A strand surface that mixes hydrophobic side chains with a lysine and a glutamine poses a double problem: a binder must cover the nonpolar part while compensating the polar groups for any water it displaces. Such a site, bordered by loops, lies on the secretion system C-terminal sorting domain-containing protein of Flavipsychrobacter stenotrophus, the target here for an antibody Fv. All structures were predicted, and the effect of each edit was inferred from calculation rather than measured.

Target sequence: MNDVTIIPNPAHNIISVQVTNSNTNGTVELINTIGQLVGKQAISSGTTSMDISALPTGLYIAVVHVNGAMVVKKVQKL

Starting Fv: VH: DVQLKQSGPGLVQPSQSLSITCTVSGFSLTDSLIHWVRQSPGKGLEWLGVISSDGKADYNAAFISRLTISKDNSKSQVFFKMNSLQANDTGIYYCGRLDQDSDSYYWGQGTSVTVSS VL: DIQMTQTTSSLSASLGDRVTISCRASQDIYKLLNWYQQKPDGTVKLLIYYASSLQSGVPSRFSGSGSGTDYSLTISNLEQEDIATYFCQQDFLMPYTFGGGTKLEIK

Co-folded model of the target and the binder:
């Protein structure tokens, strides 16, 4: 898996999922702190924006599937 | 520079309450989470809870009936209160900024708590 | 709750040695694993986050590895200041649980 960056973090309403050294499609899933899926979106190469404005304030786990690999990042919603 | 400084009593009678104040500097409580962790001889390190930027707290289920975490953003203070202490609650209690993807992970100095019989 | 197991509770090594400390999770934690150092005076310092990312200011002789349920901390070229207890912690799902610790001594 190549680098995955999620910005901004912390975020208010929108996060950008950036995948480097990748030209493949993937997905990002957001999971809350008790393991429930609260968001899912397809990723194309480069940068994908994900609207999180409806999510409660708190901590989330972004699970990114790309290039046959899984990368997990913590995201704080303000 | 980021600091978390803790105050509170070191010796507590059984069944009484523990109160610790964590005073922070070098960052804002309005965009940070503050975690509480303790270390005891019998149970090692235990995560106790967290207070989020908006003031809502989440607790380890084992402590939820007797633990309250609150804060005052204008004073840069987080308040930890645990009721009904028993001998097995003896340990060192820490506040910390521990769950960010940043170089700013910091613990307070710890508050040593002894629950005497 | 996710249990974190460090089966080695204490470890003795010589200065200059390479040591490896293991940590096992009761389920996949997707590399959301931290390593902490607790010095004898009680101070606690984050060393490694996301299984293998070195915290700023931590010497490069510390490294982390692993995935799934099996993780390790490696200290190369052991120094006197590395006398400490080392803890792993998962921060995937609440409650964020810790391993029991591995006490490192220099003989």
């Amino acid at each position: 898996m190549n680098d995955v960056t999620i910005i901004p973090n912390p975020a208010h309403n929108i996060i950008s999922v950036q995948v480097t050294n990748s030209n493949t499609n993937g997905t990002v899933e957001l999971i809350n702190t008790i393991g429930q899926l609260v968001g899912k979106q397809a990723i194309s190469s480069g940068t994908t924006s994900m609207d999180i404005s409806a999510l409660p304030t708190g901590l989330y786990i972004a699970v990114v599937h790309v290039n046959g690999a899984m990368v997990v990042k913590k995201v704080q919603k303000l | 520079d980021v600091q978390l400084k803790q105050s509170g009593p070191g010796l507590v009678q059984p069944s009484q309450s523990l109160s610790i104040t964590c005073t922070v500097s070098g960052f804002s409580l309005t965009d940070s989470l503050i975690h509480w962790v303790r270390q005891s001889p019998g149970k090692g390190l235990e995560w106790l809870g967290v207070i989020s930027s908006d003031g809502k707290a989440d607790y380890n289920a084992a402590f939820i009936s007797r633990l309250t975490i609150s804060k005052d953003n204008s004073k840069s203070q987080v308040f930890f209160k645990m009721n009904s202490l028993q001998a097995n609650d003896t340990g060192i209690y820490y506040c910390g900024r521990l769950d960010q993807d940043s170089d700013s992970y910091y613990w307070g100095q710890g508050t040593s708590v002894t629950v005497s019989s | 709750d996710i249990q974190m197991t460090q089966t080695t509770s204490s470890l003795s090594a010589s200065l200059g040695d390479r040591v490896t400390i293991s940590c096992r999770a009761s389920q996949d934690i997707y590399k959301l694993l931290n390593w902490y150092q607790q010095k004898p005076d009680g101070t606690v310092k984050l060393l490694i986050y996301y299984a293998s990312s070195l915290q700023s200011g931590v010497p490069s002789r510390f490294s982390g590895s692993g995935s799934g349920t099996d993780y390790s901390l490696t200290i190369s070229n052991l120094e006197q200041e590395d006398i400490a207890t080392y803890f792993c912690q998962q921060d995937f799902l609440m409650p964020y649980t810790f391993g029991g610790g591995t006490k490192l001594e220099i003989k």

Numbering is sequential along each chain. Antibody residues are marked heavy or light, and unmarked residues belong to the target.

In the starting model, the light chain covered Ile61, Met70 and Val72, formed a salt bridge to Lys74, and held the loop containing Thr33 and Ile34. The heavy chain met Thr57 and Gln76. Each step edited the working design, the best one so far, and its edits were kept only if favored.

## Step 1: Light 30 and 32

Light Y30F + L32N changed light Tyr30, which lay against Met70 and Val72, and light Leu32, which touched Ile61, Val72 and Lys74. The pair was strongly disfavored by the calculation, and no reliable pose emerged. Placing a polar amide against hydrophobic side chains was a plausible cause, although the lost tyrosine hydroxyl may also have mattered.

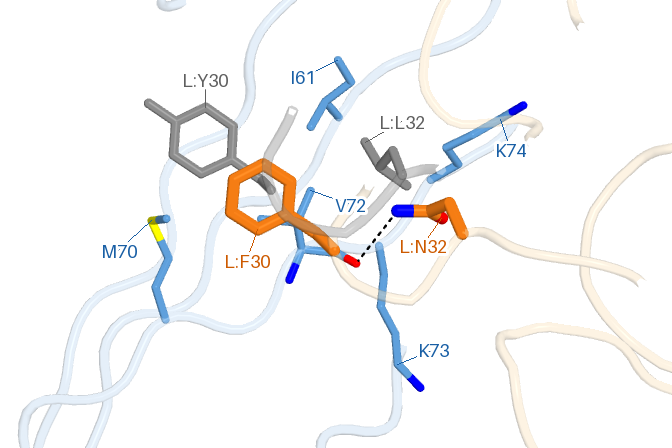
Light L32N + Y30F, with old side chains in gray, new ones in orange, and target residues including Ile61, Met70 and Val72 in blue. The close-ups each come from a single predicted structure, whose polar contacts are dashed; the text follows the consensus of the predictions, so the two can differ.

## Step 2: Light 92 and 96

Before light F92Q + Y96M, light Phe92 rested on Ile61, while light Tyr96 only grazed Thr33 and Leu59. The calculation strongly disfavored the variant and could not place it with confidence. Glutamine probably covered Ile61 poorly, but two aromatic rings were removed together, so neither loss could be blamed alone.

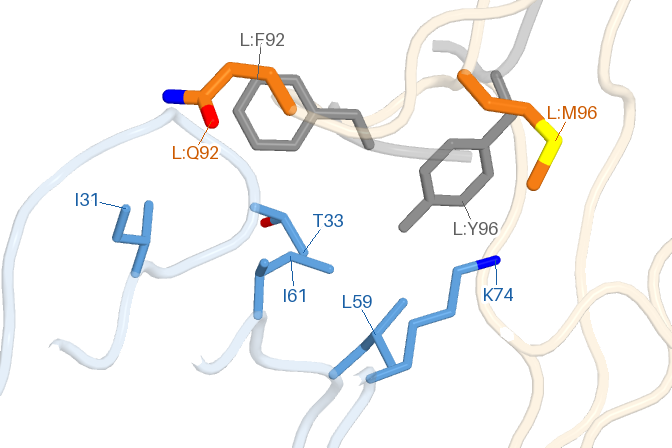
Light F92Q + Y96M near Thr33, Leu59 and Ile61.

## Step 3: Heavy 33 and light 96

Heavy L33G + light Y96L removed a leucine that leaned on Gln76 and replaced the tyrosine near Thr33 and Leu59. This combination was heavily disfavored, leaving no dependable complex to inspect. Glycine offers no side chain for packing and loosens the backbone, either of which could have added to any cost of losing the ring.

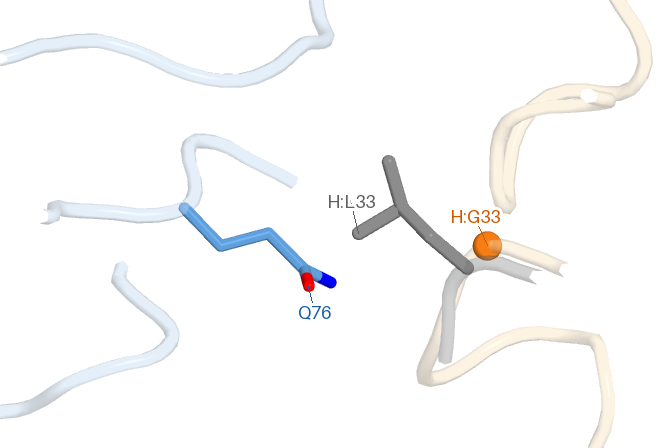
Heavy L33G beside Gln76, with the variant laid onto the earlier pose.

## Step 4: Light 32, 93 and 96

Light L32R + L93K + Y96R introduced three basic side chains. Light Leu32 had contacted Ile61, Val72 and Lys74, light Leu93 had covered Thr33 and Ile34, and light Tyr96 had skimmed Thr33 and Leu59. The result was strongly disfavored, and its binding mode was uncertain. Burying charge on a hydrophobic surface, close to a target lysine, was a likely penalty.

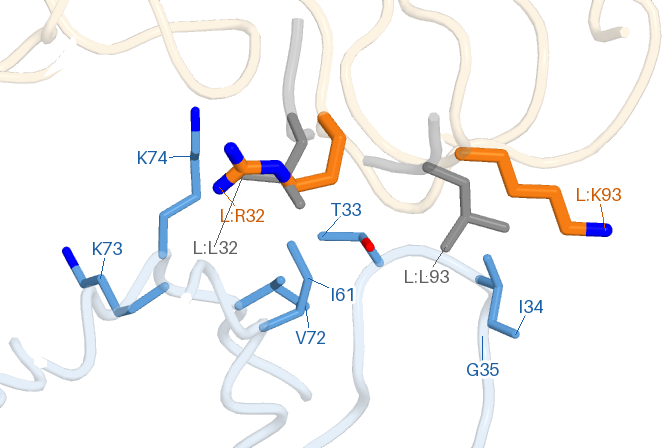
Light L32R + L93K overlaid on the earlier pose, near Thr33, Ile34, Ile61 and Lys74.

## Step 5: Heavy 32 and light 92

Heavy S32I + light F92V altered a serine at the fringe of Gln76 and the phenylalanine on Ile61. The calculation disfavored the pair. Heavy Ile32 remained marginal and light Val92 still met Ile61, so the contacts gave no clear explanation, though valine may have buried less surface.

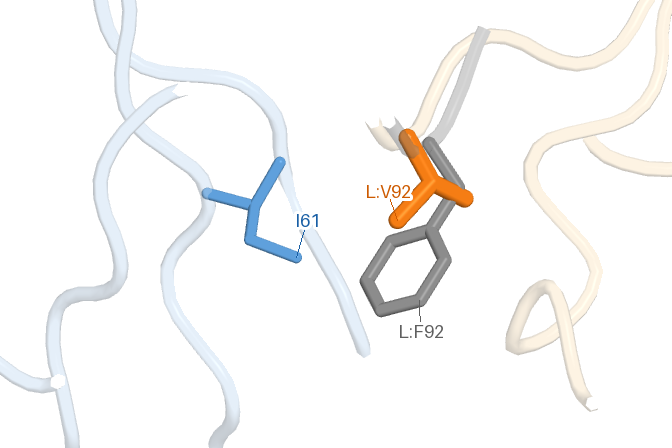
Light F92V beside Ile61.

## Step 6: Light 30 and 50

Light Y30W + Y50F exchanged two tyrosines, the first lying on Met70 and Val72 and the second just reaching Val72. These aromatic swaps were disfavored. Light Trp30 kept only Met70, while light Phe50 settled against Val72. That closer approach apparently did not offset the altered fit at light 30 or the missing hydroxyls.

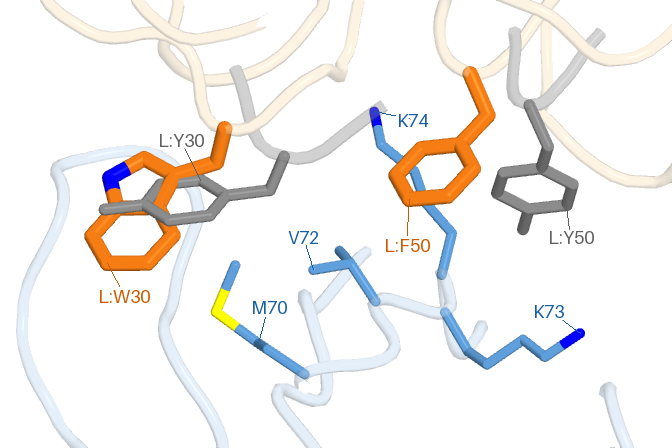
Light Y30W + Y50F near Met70 and Val72.

## Step 7: Heavy 33 and light 93

In heavy L33I + light L93G, the leucine on Gln76 became its β-branched isomer, and the leucine on Thr33 and Ile34 lost its side chain. The calculation disfavored this by a wide margin and gave no trustworthy pose. Uncovering the target loop seemed the larger disturbance, but the isoleucine was not tested separately.

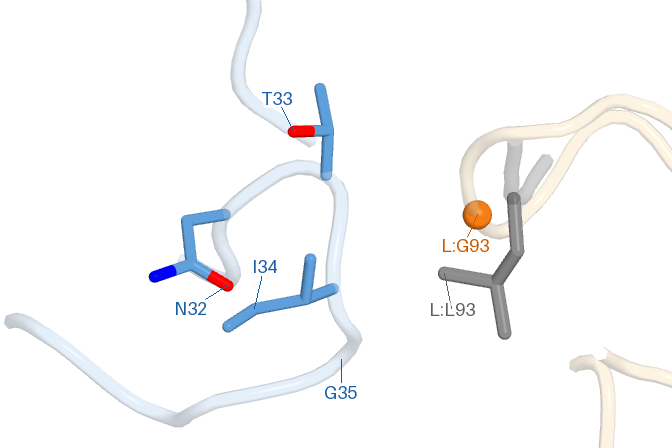
Light L93G beside the target loop from Asn32 to Gly35.

## Step 8: Heavy 101, light 32 and 96

Heavy D101E + light L32I + Y96H changed an aspartate that brushed Asn9, the leucine on Ile61, Val72 and Lys74, and the tyrosine bordering Thr33 and Leu59. The set was disfavored. Light Ile32 retained Ile61 and Val72 but lost Lys74, while heavy Glu101 and light His96 made only glancing contact with Lys73 and Leu59, respectively. Side-chain shape may therefore have mattered at light 32, beyond hydrophobicity alone.

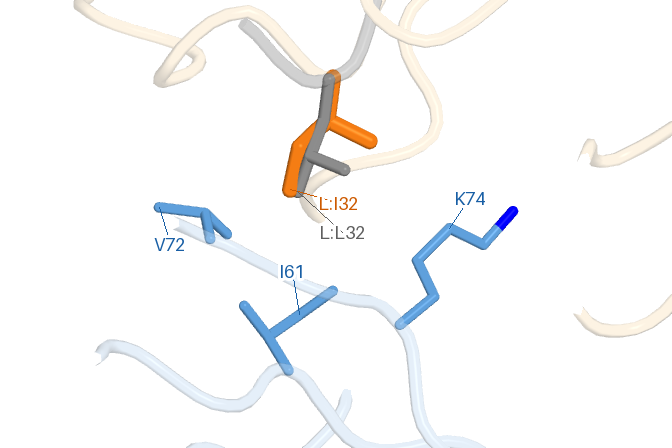
Light L32I with Ile61, Val72 and Lys74.

## Step 9: Light 50 and 91

Light Y50D + D91W in effect relocated a negative charge. Light Tyr50 had scarcely reached Val72, whereas light Asp91 had formed the salt bridge to Lys74. The exchange was disfavored by the calculation. Light Asp50 took over the bridge, but light Trp91 only skirted Ile61 and Lys74. The position of the acid may have mattered, or the bulky indole may have fitted poorly.

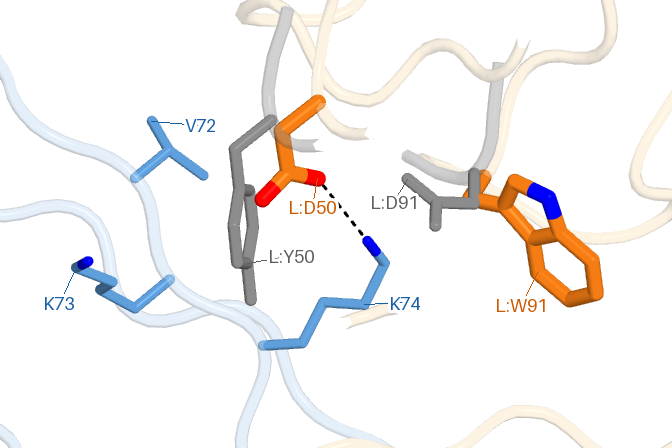
Light D91W + Y50D near Val72 and Lys74.

## Step 10: Heavy 54 and 100, light 94

Heavy D54S + Q100Y + light M94I replaced an aspartate against Thr57, a glutamine loosely touching Gln76, and a methionine on Thr33. The calculation favored the combination, and all three edits entered the working design.

Heavy Ser54 stayed on Thr57, and heavy Tyr100 lay against Lys74. Light Ile94 preserved the main-chain hydrogen bond with Thr33 and extended its packing to Ile34. Added nonpolar contact, along the lysine's methylene chain and over the loop, plausibly helped, although no single edit could be credited.

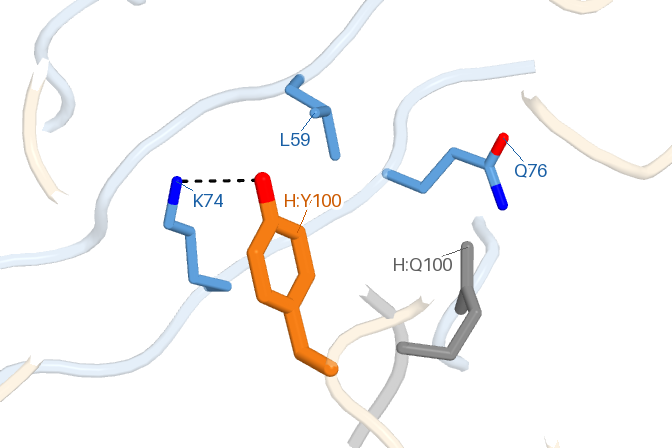
Heavy Q100Y with Leu59, Lys74 and Gln76.

## Step 11: Heavy 52 and 53

Heavy S52D + S53T changed two serines at the edge of Thr57, the second also near Leu78. The calculation was essentially indifferent, and the edits were not kept. Heavy Thr53 hydrogen-bonded to Gln76 and heavy Asp52 stayed peripheral, while packing was lost between heavy Ser54 and Thr57 and between light Tyr50 and Val72. Gains and losses seemed to cancel.

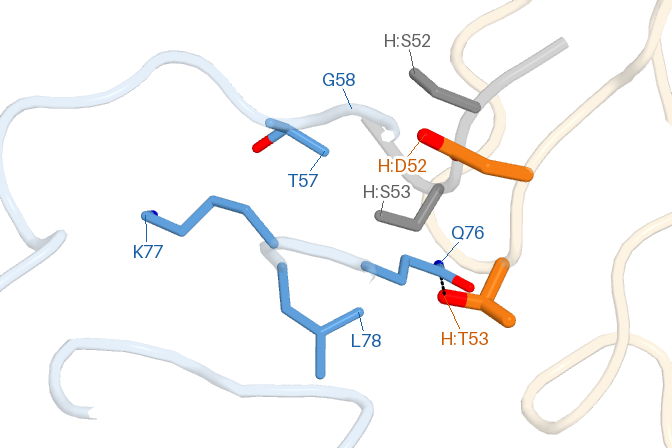
Heavy S53T + S52D near Thr57, Gly58 and Gln76.

## Step 12: Heavy 100, light 92 and 93

Heavy Y100Q + light F92L + L93K edited the tyrosine on Lys74, the phenylalanine on Ile61, and the leucine on Thr33 and Ile34. Together they were strongly disfavored. Heavy Gln100 still met Lys74, but light Leu92 hardly reached Ile61, and light Lys93 lay on Ile34 and Gly35. Heavy Leu33 also lost Leu59, and light Asp91 lost a backbone hydrogen bond to Lys74. Poorer hydrophobic packing by the third light-chain loop may have unsettled the wider interface.

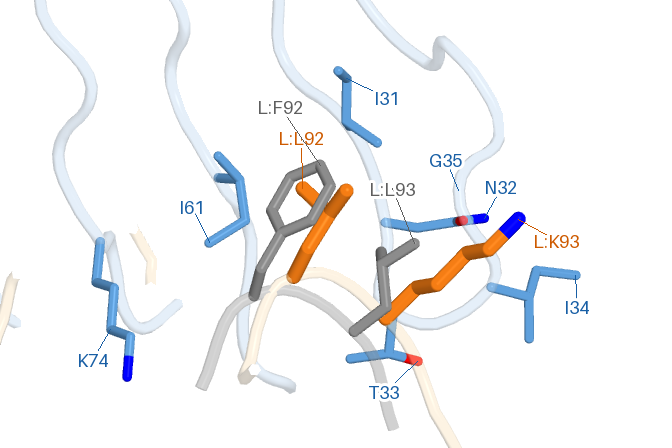
Light L93K + F92L near Thr33, Ile34, Gly35 and Ile61.

## Step 13: Heavy 100 and light 91

Heavy Y100D + light D91R changed two partners of Lys74: the tyrosine packed against it and the aspartate now linked to it by a backbone hydrogen bond. The variant was sharply disfavored, with no credible pose. Arginine probably repelled the lysine, and an acid in place of the ring did not rescue the design.

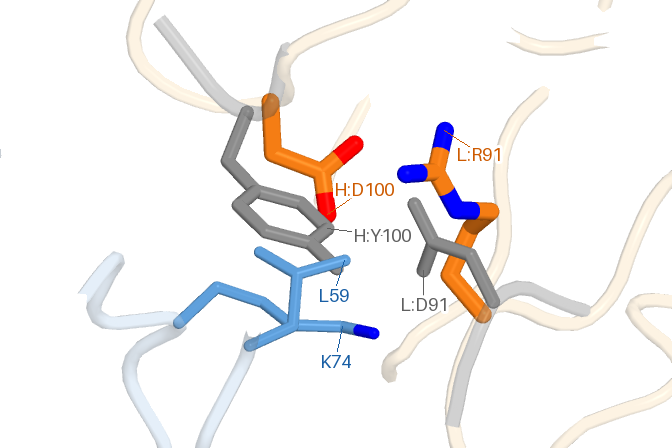
Heavy Y100D + light D91R laid onto the earlier pose, with Leu59 and Lys74.

## Step 14: Heavy 52 and light 93

Heavy S52L + light L93F enlarged a serine that grazed Thr57 and the leucine covering Thr33 and Ile34. The calculation disfavored the result. Heavy Leu52 reached Gly58, but heavy Ser54 left Thr57, and light Phe93 touched Thr33 and Gly35 while giving up Ile34. A flat ring may have suited this loop less well than leucine did.

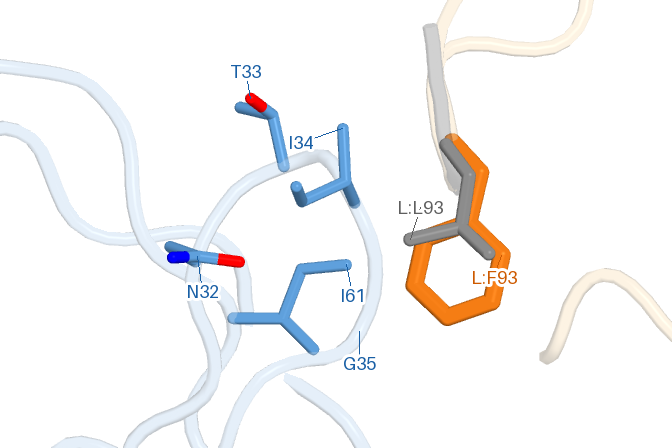
Light L93F beside Thr33, Ile34 and Gly35.

## Step 15: Heavy 32 and light 50

Heavy S32L + light Y50F replaced the serine near Gln76 and removed the hydroxyl of light Tyr50, which in the working design both rested on Val72 and hydrogen-bonded to its backbone. This pair was disfavored. Heavy Leu32 found no lasting contact, and light Phe50 only brushed Val72. The lost hydrogen bond was a reasonable explanation, though neither step containing light Y50F isolated it.

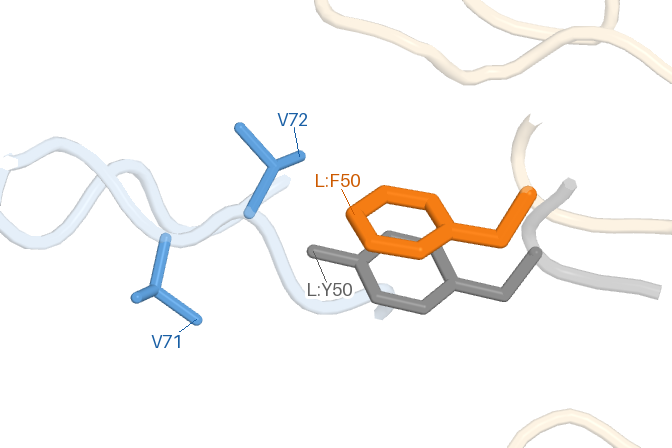
Light Y50F beside Val71 and Val72.

## Step 16: Heavy 52 and 98

Heavy S52L + L98E changed the serine bordering Thr57 and a leucine with no consistent target contact. Favored by the calculation, both edits were carried forward.

The pose shifted. Heavy Glu98 formed a salt bridge with Lys74, and heavy Leu52 covered Gly58 and Leu59. Heavy Ser53 gained a backbone hydrogen bond to Gln76, and heavy Lys56 replaced heavy Ser54 against Thr57. Charge pairing and nonpolar cover may have worked together. Heavy S52L had also appeared in the disfavored step 14, showing why an edit cannot be judged apart from its companions.

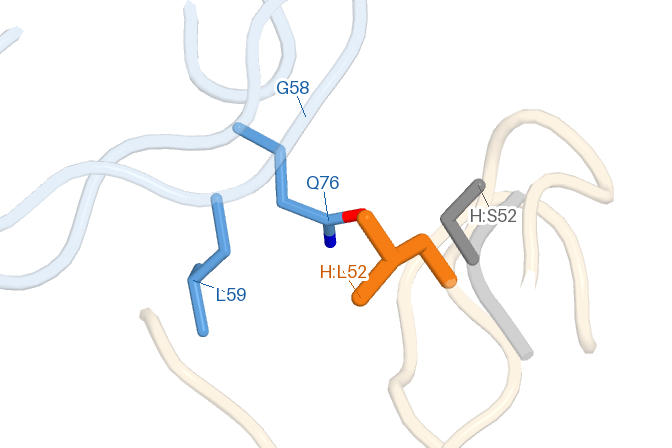
Heavy S52L with Gly58, Leu59 and Gln76, the old binder laid onto the new pose.

## Step 17: Heavy 100 and 105

Heavy Y100Q + Y105F replaced two tyrosines. In the shifted pose, heavy Tyr100 touched Asn9, Pro10 and Gln76 and hydrogen-bonded to the Asn9 backbone, while heavy Tyr105 just reached Lys74. The calculation favored the pair, which joined the working design.

Heavy Gln100 made a backbone hydrogen bond to Asn9, and heavy Phe105 had no persistent contact. These sparser contacts did not explain the gain. The result did hint that the light-chain edits had been the trouble in step 12, although the pose had since changed.

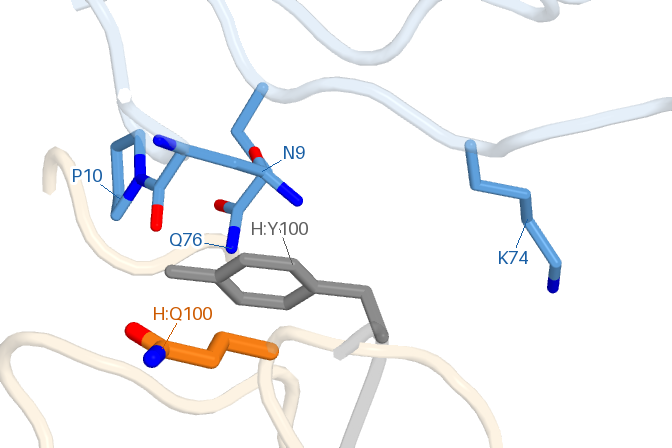
Heavy Y100Q near Asn9, Pro10 and Gln76.

## Step 18: Heavy 52 and 54

Heavy L52S + S54D restored two starting residues, replacing the leucine on Gly58 and Leu59 and a serine loosely adjoining Thr57, Gln76 and Leu78. The reversion was strongly disfavored.

Heavy Ser52 only skimmed Leu59 and Gln76. Heavy Asp54 hydrogen-bonded to Thr57, and heavy Ser102 and light Leu32 gained contact with Lys74. However, Gln76 lost its packing with heavy Leu33 and its backbone hydrogen bond from heavy Ser53, and heavy Lys56 left Thr57. The leucine had probably helped seat this region, though the restored charge may also have been costly.

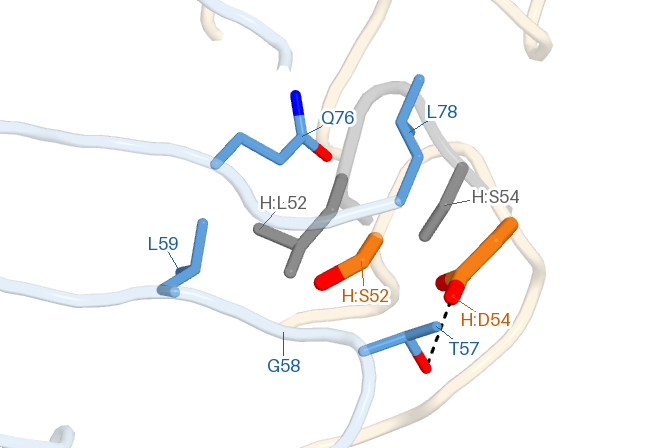
Heavy L52S + S54D near Thr57, Gly58, Leu59 and Gln76.

## What the site asked of a binder

The best design was that of step 17, carrying heavy S52L + D54S + L98E + Y105F + light M94I, with heavy 100 returned to glutamine. The calculation strongly favored it over the start and predicted its interface with confidence.

Final Fv: VH: DVQLKQSGPGLVQPSQSLSITCTVSGFSLTDSLIHWVRQSPGKGLEWLGVILSSGKADYNAAFISRLTISKDNSKSQVFFKMNSLQANDTGIYYCGREDQDSDSFYWGQGTSVTVSS VL: DIQMTQTTSSLSASLGDRVTISCRASQDIYKLLNWYQQKPDGTVKLLIYYASSLQSGVPSRFSGSGSGTDYSLTISNLEQEDIATYFCQQDFLIPYTFGGGTKLEIK

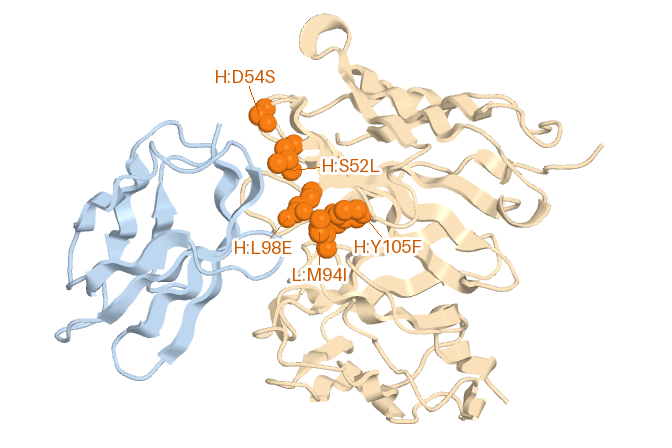
The final complex, with the target pale blue, the binder pale orange, and side chains that differ from the start as orange spheres.

The predictions favored a closely fitted nonpolar cover from the light chain: light Tyr30 on Met70, light Leu32 on Ile61 and Val72, and aromatic light Phe92 on Ile61. Light Tyr50 offered Val72 both a ring and a hydrogen bond. Aliphatic light Leu93 and light Ile94 held the loop from Thr33 to Gly35, supported by a main-chain hydrogen bond.

Among the polar groups, the favored arrangement gave Lys74 two acidic partners, light Asp91 and heavy Glu98, with hydrogen bonds from heavy Ser53 to Gln76 and from heavy Gln100 to Asn9. Leucines at heavy 33 and 52 covered the region around Leu59, while heavy Lys56 lay on Thr57 and heavy 54 was small and neutral.

The predictions argued against polar or charged replacements at light 32, 92 and 93, glycine in place of packing leucines, added positive charge near Lys74, and larger hydrophobic residues at heavy 32. Every variant lacking light Tyr96 was also disfavored, despite that residue's slight contact. Because all edits came in groups, these preferences were firmer as a pattern than at any single position.